# Fitting a nanobody to a mixed hydrophobic and charged surface

The target, the phosphoenolpyruvate synthase regulatory protein of Gammaproteobacteria, posed two chemical problems at one site. Its helices offered a greasy surface of leucine, isoleucine and methionine, while aspartates and arginines lay close by. A binder had to cover the first by shape and also find an acceptable arrangement among the charges.

Target sequence: MVSSCVDSGLSIILAESGGLMLDVFAPFIEPLERELAVNRHSRVGQAHGMVDFETYHRRINAMNFALTHDDGIAINYDDADVILVAVSRAGKTPTCIYLALHYGVRAANYPLTDEDLEQDRLPPRLRPYRKKLFGLTIDPDRLQQIRQERRPNSRYANLETCRREVAAAETMFRMERIPTLSTTHTSIEEISSKVLGTLGLQREMY

Starting nanobody (VHH): QVQLQESGGGLVQPGGSLRLSCAASGTTFSSFLMGWYRQAPGKERELVASILPGFPDIYAESVEGRFTISRDNVKNTLYLQMNSLKPEDTAMYYCRDILLDSWGQGTQVTVSS

The predicted pose of the binder on its target:
């Protein structure tokens, strides 16, 4: 992994050779953790077992799924293994990408809109999929810091706005009994592991 | 923070071709997962194509075989080559850094006879 493993040709060859999947994608871990604004607690660079063709194919399909079901774009979630629900910048997209890359999990991402947050009830589009939902929450002060770095001095990054959004989302999760995890001090690896365990999802590679 | 600027849109006849460009500036090293999206009038925004080093490029079914996403790492520029254009491809096209959730301003593509 020390050389230019991210060159398209070399990266593909190393991934198909197995055992180097995590190392091929190591350059992407820091951007994923930066989006979540969490400390990195796990070591990167330990090669996992052999990556066979079926396991690689599942990851490709899971990545395709995560990207086509990101940011509320999808109209249905029948093929989702999990649907991550949260306010903007609470860590949904990086977690979905991590689940796809490391576990081959089909993760969709639903960002709660202002309209959704005016209700204590689950958005109608998500109700048929209640057993697939997992909520992400975050300390409002931490959310404000993340949003401020992204869009300085905006209403989006206003502390009162962050507090209202987080409180509304947490109320919805509680009222709807949606399993929830705070991302404030939790690494992307820990978040992903908790999602898998709570929803009873099998780890594909391990 | 990354800033994205699209170009290359325009009016083209059915069957024609266009090449969209997206110049990225700012934090260039964090722009690994990039995508093209489009939004037709009265429709939801949809993923057209995405690129992640080490993974196959991903395309919407409606454009597979006709569109090609690529990236020039030296110029920090994302491309969308659009061939065999159809009226249904008419839309505003947006470049996105997916992990940063950063969007360009968009470039209009109009396919009409």
């Amino acid at each position: 992994m020390v050389s230019s493993c991210v060159d398209s040709g070399l990266s593909i060859i190393l991934a198909e050779s197995g055992g180097l999947m995590l190392d091929v994608f190591a350059p992407f871990i820091e951007p994923l953790e930066r989006e979540l604004a969490v400390n990195r607690h796990s070591r990167v660079g330990q090669a996992h077992g052999m990556v066979d063709f079926e396991t690689y194919h599942r990851r490709i399909n899971a990545m395709n799924f995560a990207l086509t079901h990101d940011d509320g774009i999808a109209i249905n979630y029948d093929d989702a293994d999990v649907i991550l629900v949260a306010v903007s910048r609470a860590g949904k997209t990086p977690t979905c990408i991590y689940l796809a890359l490391h576990y081959g999990v089909r993760a969709a991402n639903y960002p709660l809109t202002d309209e959704d947050l005016e209700q204590d009830r689950l958005p109608p589009r998500l109700r048929p999929y209640r057993k697939k939902l997992f909520g992400l929450t975050i300390d409002p002060d931490r959310l404000q810091q993340i949003r401020q770095e992204r869009r300085p001095n905006s209403r989006y990054a206003n502390l009162e706005t962050c507090r209202r959004e987080v409180a509304a989302a947490e109320t919805m999760f509680r009222m709807e009994r949606i399993p929830t995890l705070s991302t404030t001090h939790t690494s992307i690896e820990e978040i992903s592991s908790k999602v898998l365990g709570t929803l009873g999802l099998q780890r594909e590679m391990y | 923070q990354v800033q994205l600027q699209e170009s290359g849109g325009g009016l083209v006849q059915p069957g024609g071709s266009l090449r969209l460009s997206c110049a990225a500036s700012g934090t260039t090293f964090s722009s690994f997962l990039m995508g093209w999206y489009r939004q037709a009038p009265g429709k939801e925004r949809e993923l057209v194509a995405s690129i992640l080093p080490g993974f196959p490029d991903i395309y919407a079914e409606s454009v597979e075989g006709r569109f090609t996403i690529s990236r020039d790492n030296v110029k920090n520029t994302l491309y969308l080559q659009m061939n065999s254009l159809k009226p249904e491809d008419t839309a505003m096209y947006y470049c996105r850094d997916i992990l940063l959730d950063s969007w360009g301003q968009g470039t209009q593509v109009t396919v009409s006879s």

All structures and binding changes described here came from computation, not experiment. Residues are numbered sequentially along each chain, rather than by an antibody scheme.

In the starting model, the binder's CDR2 covered target Ile60, Met63 and Leu101, while CDR3 Arg96 formed a salt bridge with target Asp70. Each mutant was compared with the parent sequence, meaning the best design up to that point.

## L100D

Binder Leu100, in CDR3, made backbone hydrogen bonds to target Arg89 and Arg150. Carrying L100D, the complex was predicted to be more stable than the parent, and the mutant became the new parent sequence.

Asp100 kept those bonds. The nanobody settled differently, with its Tyr37 hydrogen bonding to the backbone of target Leu67 and its Ile58 reaching target Met63, although its Asp101 also approached the like charge of target Asp70. A carboxylate probably suited the neighboring arginines better than a hydrocarbon did.

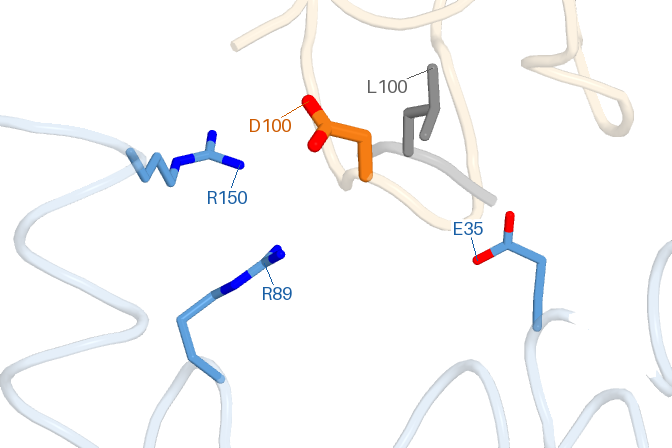
L100D is shown near target Glu35, Arg89 and Arg150, with the old side chain in gray, the new one in orange and target residues in blue. The close-ups each come from a single predicted structure, whose polar contacts are dashed; only those that persist from model to model count as bonds in the text.

## F55Y and S102D

Binder Phe55, in CDR2, lay against target Phe28, Ile60, Met63 and Leu101, while Ser102, in CDR3, only grazed target Arg150. Together, F55Y and S102D seemed to hurt predicted binding badly, and the parent was kept.

Asp102 gained a salt bridge with target Arg150, but in the rearranged complex Tyr55 touched target Ile29 and Leu101 and had lost the other partners. A hydroxyl may have been unwelcome on this greasy patch, though neither mutation was tested alone. A new salt bridge was no guarantee of a better design.

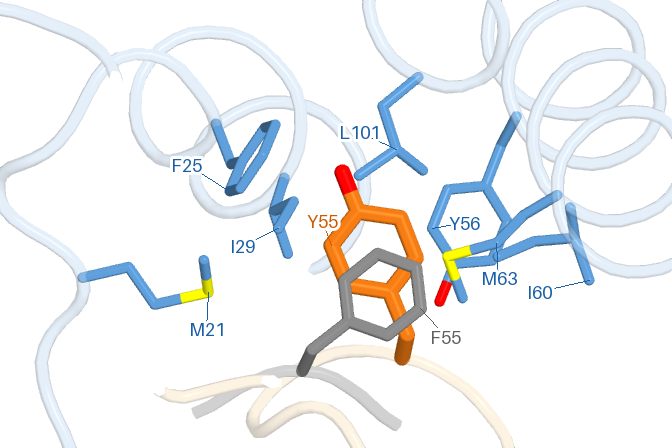
F55Y is shown with target residues including Ile29, Ile60, Met63 and Leu101.

## L52E and S102Y

Binder Leu52, in CDR2, rested on target Phe28, and Ser102 sat at the edge of target Arg150. The combination of L52E and S102Y greatly worsened computed binding and was dropped.

The mutant could not be placed on the target with confidence, so its contacts were unknown. Burying a glutamate among nonpolar residues would be costly, but the bulky tyrosine could also have contributed.

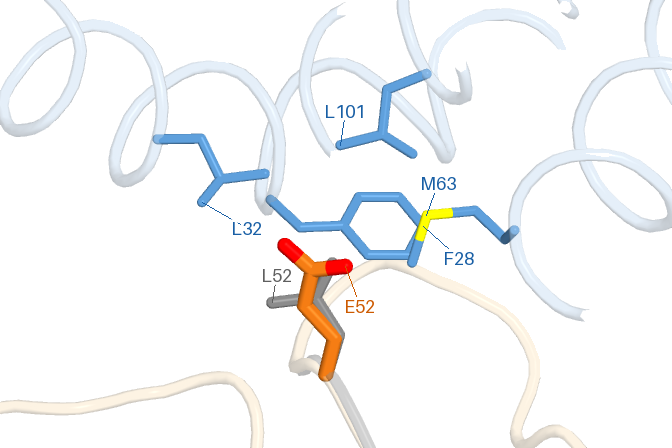
L52E is shown with the mutant laid onto the parent's pose, near target Phe28, Leu32, Met63 and Leu101.

## L52M

Binder Leu52, the neighbor of target Phe28, was next changed on its own. The L52M form was predicted to grip the target about as tightly as the parent, which stayed in place.

Met52 met target Met63 and Leu101 instead, and the binder's Phe32 and Leu99 picked up target Ile29 and Phe25, respectively. One flexible hydrophobic side chain apparently stood in for another, and the added contacts brought no clear benefit.

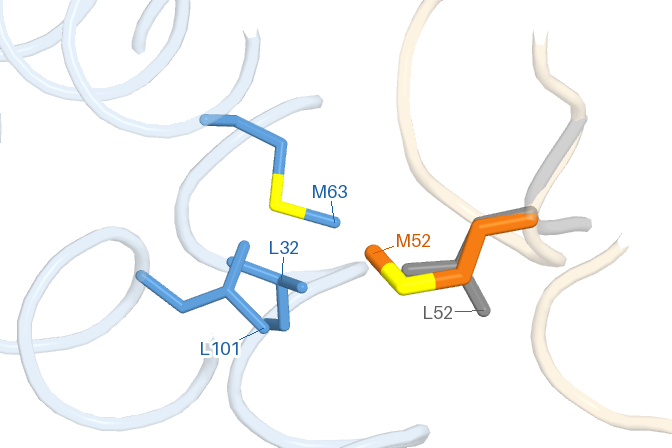
L52M is shown with the old binder laid onto the new pose, beside target Leu32, Met63 and Leu101.

## G54R

Binder Gly54, in CDR2, brushed target Val24 and Phe28. In the model, G54R left the nanobody no better or worse at binding, and it was not adopted.

The binder moved, but Arg54 found no lasting partner. Its long side chain probably remained in solvent, where a charge costs little and contributes little.

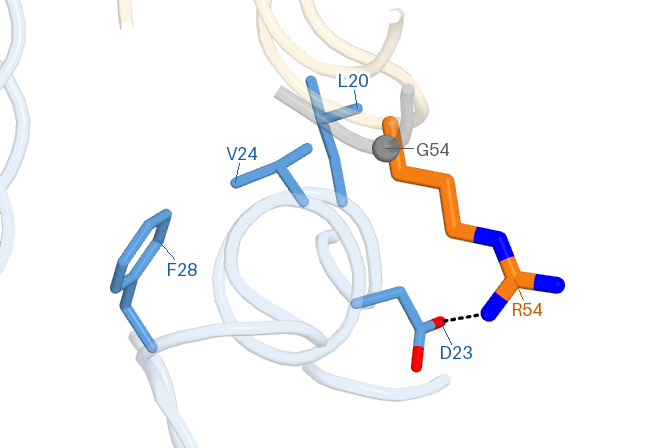
G54R is shown near target Leu20, Asp23, Val24 and Phe28.

## P53M

Binder Pro53, also in CDR2, made only glancing contact with target Phe28. With P53M, the modelled complex appeared less stable, so the proline stayed.

Met53 made no consistent contact in the altered pose, and losing so faint a touch hardly explained the result. Proline restricts the backbone, and it may have helped hold this loop in a useful shape.

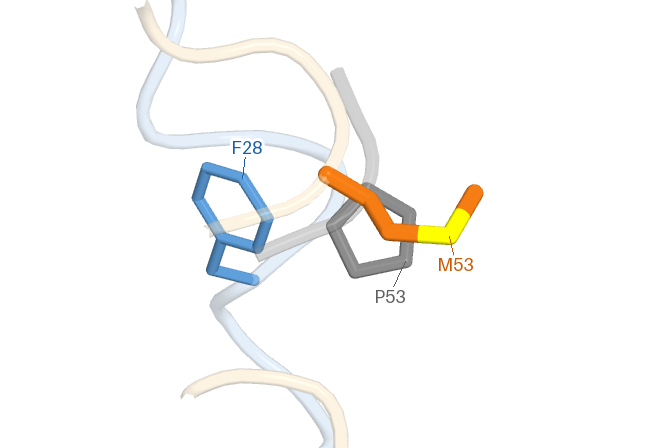
P53M is shown beside target Phe28.

## L99I

Binder Leu99, in CDR3, nestled against target Pro94 and Ile97. L99I seemed to hurt predicted binding, and the parent was retained.

Ile99 touched target Phe25 in place of those partners. Isoleucine has the same atoms as leucine but branches nearer the backbone, so the fit here probably depended on shape as well as hydrophobicity.

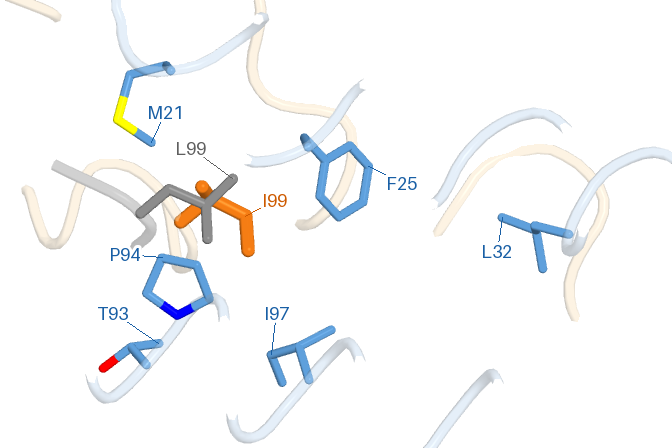
L99I is shown with target residues including Phe25, Pro94 and Ile97.

## S50M and P56M

In CDR2, binder Ser50 lightly touched target Leu67, and Pro56 lay against target Tyr56 and Ile60. Pairing S50M with P56M made computed binding much worse, and neither was carried forward.

Met50 reached target Leu67, Met56 kept the proline's partners, and binder Leu99 gained a backbone hydrogen bond to target Arg89. However, binder Phe55 came away from target Ile60 and Met63, and binder Leu47 from target Thr68. Extra bulk or a looser loop may have unseated the existing packing, but the two effects could not be separated.

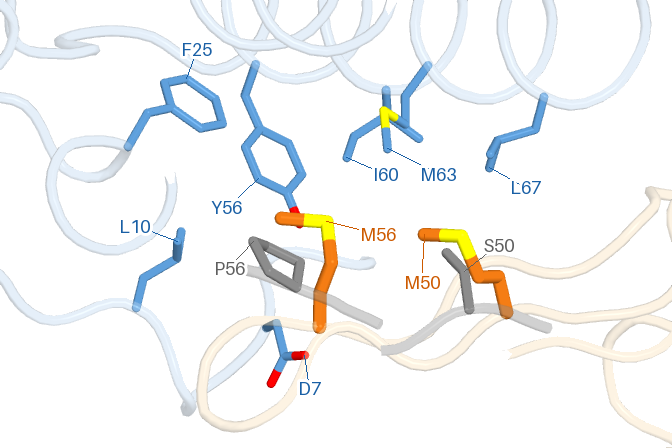
P56M and S50M are shown with target residues including Tyr56, Ile60, Met63 and Leu67.

## F55L

Binder Phe55, spanning target Phe28, Ile60, Met63 and Leu101, was now mutated alone. The F55L form was predicted to hold the target less tightly and was set aside.

Leu55 touched target Ile29 and Ile60, while binder Leu52 moved onto target Met63. Leucine probably could not cover the patch as the broad ring had. Taken with the tyrosine mutant, this suggested a preference for a side chain both large and wholly nonpolar.

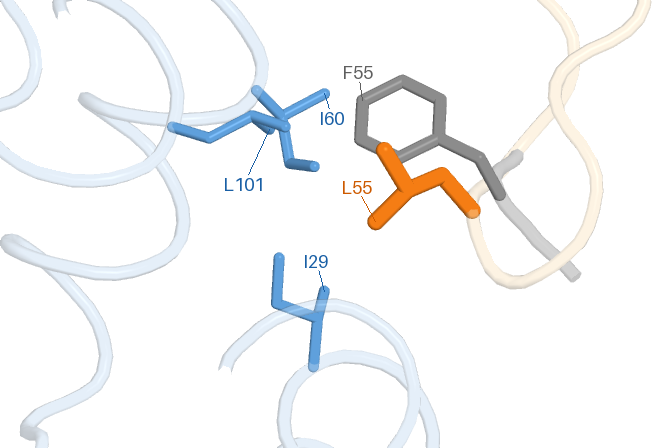
F55L is shown with the old binder laid onto the new pose, near target Ile29, Ile60 and Leu101.

## D101Y

Binder Asp101, in CDR3, made a backbone hydrogen bond to target Arg150 and sat near target Asp70 and Asp71. In the model, D101Y left the nanobody better at binding, and this mutant became the parent sequence.

Tyr101 lay against target Arg89 and Thr93 and hydrogen bonded to the threonine. As the binder readjusted, its Ile58 gained target Ile60 and its Leu99 gained target Thr93, while its Leu47 left target Thr68. The gain probably came from relieving repulsion between carboxylates and supplying a ring that could both pack and hydrogen bond.

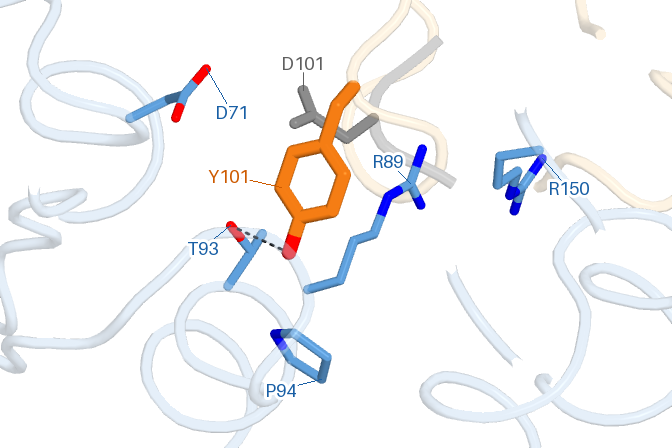
D101Y is shown with target Asp71, Arg89, Thr93, Pro94 and Arg150.

## Y59F and Y101H

Binder Tyr59, in CDR2, skimmed target Asn64, while Tyr101 engaged target Arg89 and Thr93. Carrying Y59F and Y101H, the complex was predicted to be more stable, and both entered the parent sequence.

Phe59 made a backbone hydrogen bond to target Asn64. His101 preserved the packing and hydrogen bond with target Thr93 and exchanged target Arg89 for Asp71, although binder Leu99 lost the threonine. The smaller polar ring may have suited the acidic loop, and the backbone bond may have reflected the changed seating. Neither mutation could be credited alone.

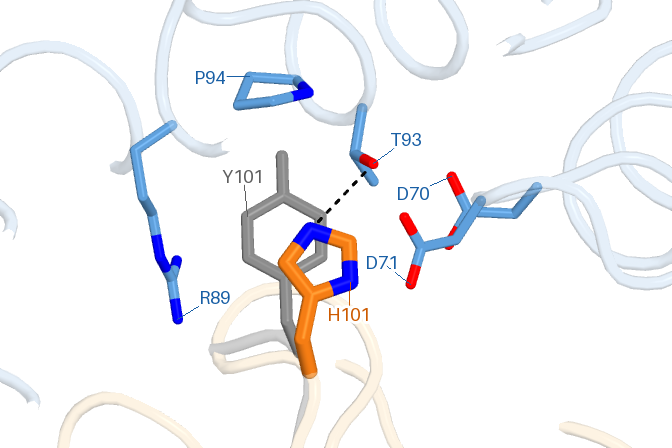
Y101H is shown with target Asp70, Asp71, Arg89, Thr93 and Pro94.

## S31N

Binder Ser31, in CDR1, had no regular partner on the target. S31N seemed neutral for predicted binding, so the serine remained.

Asn31 was equally unengaged, though a change in pose brought binder Leu33 against target Leu67. Exchanging small polar residues away from the contact surface evidently mattered little.

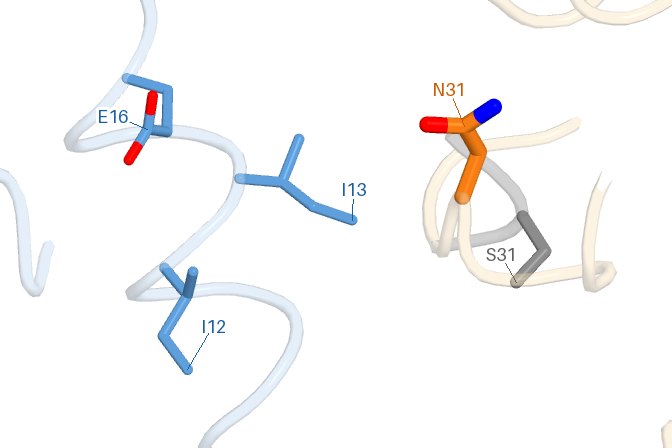
S31N is shown with target Ile12, Ile13 and Glu16.

## S102T

Binder Ser102 still made only marginal contact with target Arg150. S102T left computed binding about where it was, and the parent was unchanged.

Despite some movement of the binder, Thr102 grazed the same arginine. Its extra methyl group apparently found nothing useful to cover.

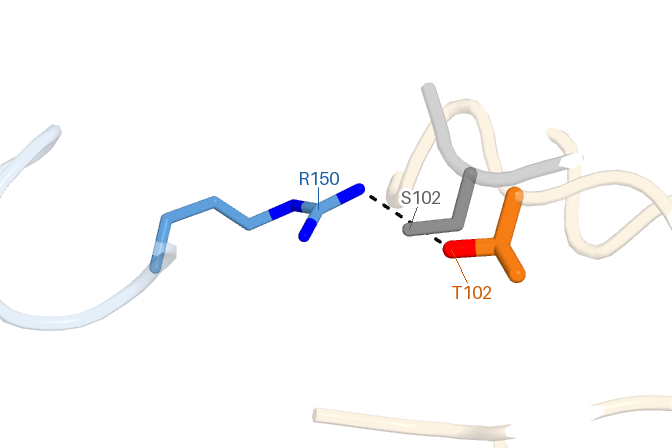
S102T is shown beside target Arg150.

## F29Y and H101D

Binder Phe29, in CDR1, had no persistent target contact, whereas His101 touched target Asp71 and hydrogen bonded to target Thr93. The form with F29Y and H101D was predicted to grip far less tightly and was discarded.

Tyr29 just reached target Glu16. Asp101 lost the threonine and again faced the negative charge of target Asp71. In the displaced binder, Phe59 lost its bond to target Asn64 and Trp103 left target Ile73. The earlier D101Y result made the aspartate the likelier cause, although F29Y could not be excluded.

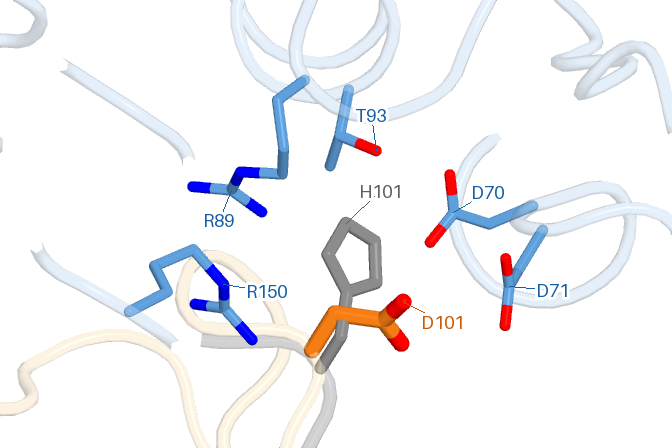
H101D is shown with target Asp70, Asp71, Arg89, Thr93 and Arg150.

## S102L

Binder Ser102, on the fringe of target Arg150, was replaced with a hydrophobic residue. In the model, S102L left binding essentially unchanged, and it was not kept.

Leu102 formed no stable contact, and binder Leu33 slipped off target Met63 as the complex adjusted. Like the threonine result, this suggested a peripheral position with some tolerance.

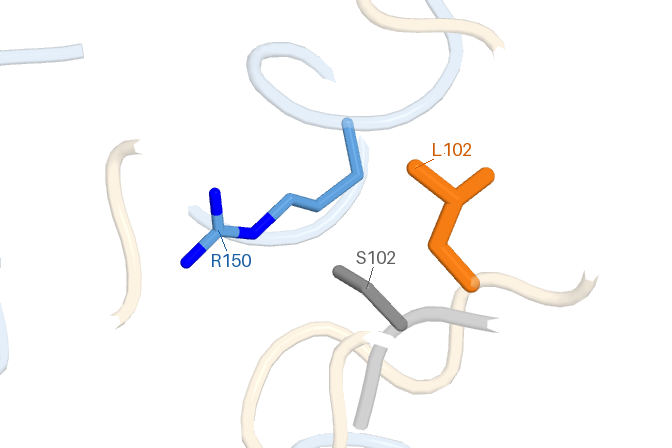
S102L is shown near target Arg150.

## The resulting nanobody

The best design overall carried Y59F, L100D and D101H, the last reached by way of tyrosine.

Final sequence: QVQLQESGGGLVQPGGSLRLSCAASGTTFSSFLMGWYRQAPGKERELVASILPGFPDIFAESVEGRFTISRDNVKNTLYLQMNSLKPEDTAMYYCRDILDHSWGQGTQVTVSS

It was predicted to bind far better than the starting nanobody, with a confidently modelled interface. In that model, binder Asp100 also formed a salt bridge with target Arg150.

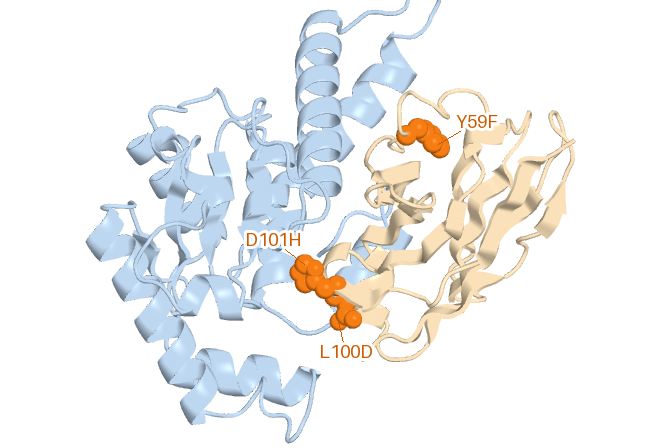
The whole final complex is shown with the target in pale blue, the binder in pale orange and the side chains that differ from the start as orange spheres.

## What the predictions favored

On the helical surface, the predictions favored well-fitted nonpolar side chains: binder Phe55 over target Ile60, Met63 and Leu101, and Leu99 against target Pro94. Leucine or methionine served at binder position 52, and Pro53 was worth keeping. Binder Pro56 and Ile58 completed the cover of target Ile60, while Leu47 and Ile98 rested on target Leu67.

Among the charges, placement mattered. The favored arrangement kept binder Arg96 paired with target Asp70, put aspartate at binder position 100 beside target Arg89 and Arg150, and gave position 101 a ring able to hydrogen bond to target Thr93. Histidine there, together with binder Phe59, did best.

The predictions argued against a negative charge at binder position 101, a smaller side chain at 55 and isoleucine at 99. Paired mutations cast less certain doubt on polar groups at 52 and 55 and on methionines at 50 and 56. The single mutations at binder positions 31, 54 and 102 offered no predicted gain.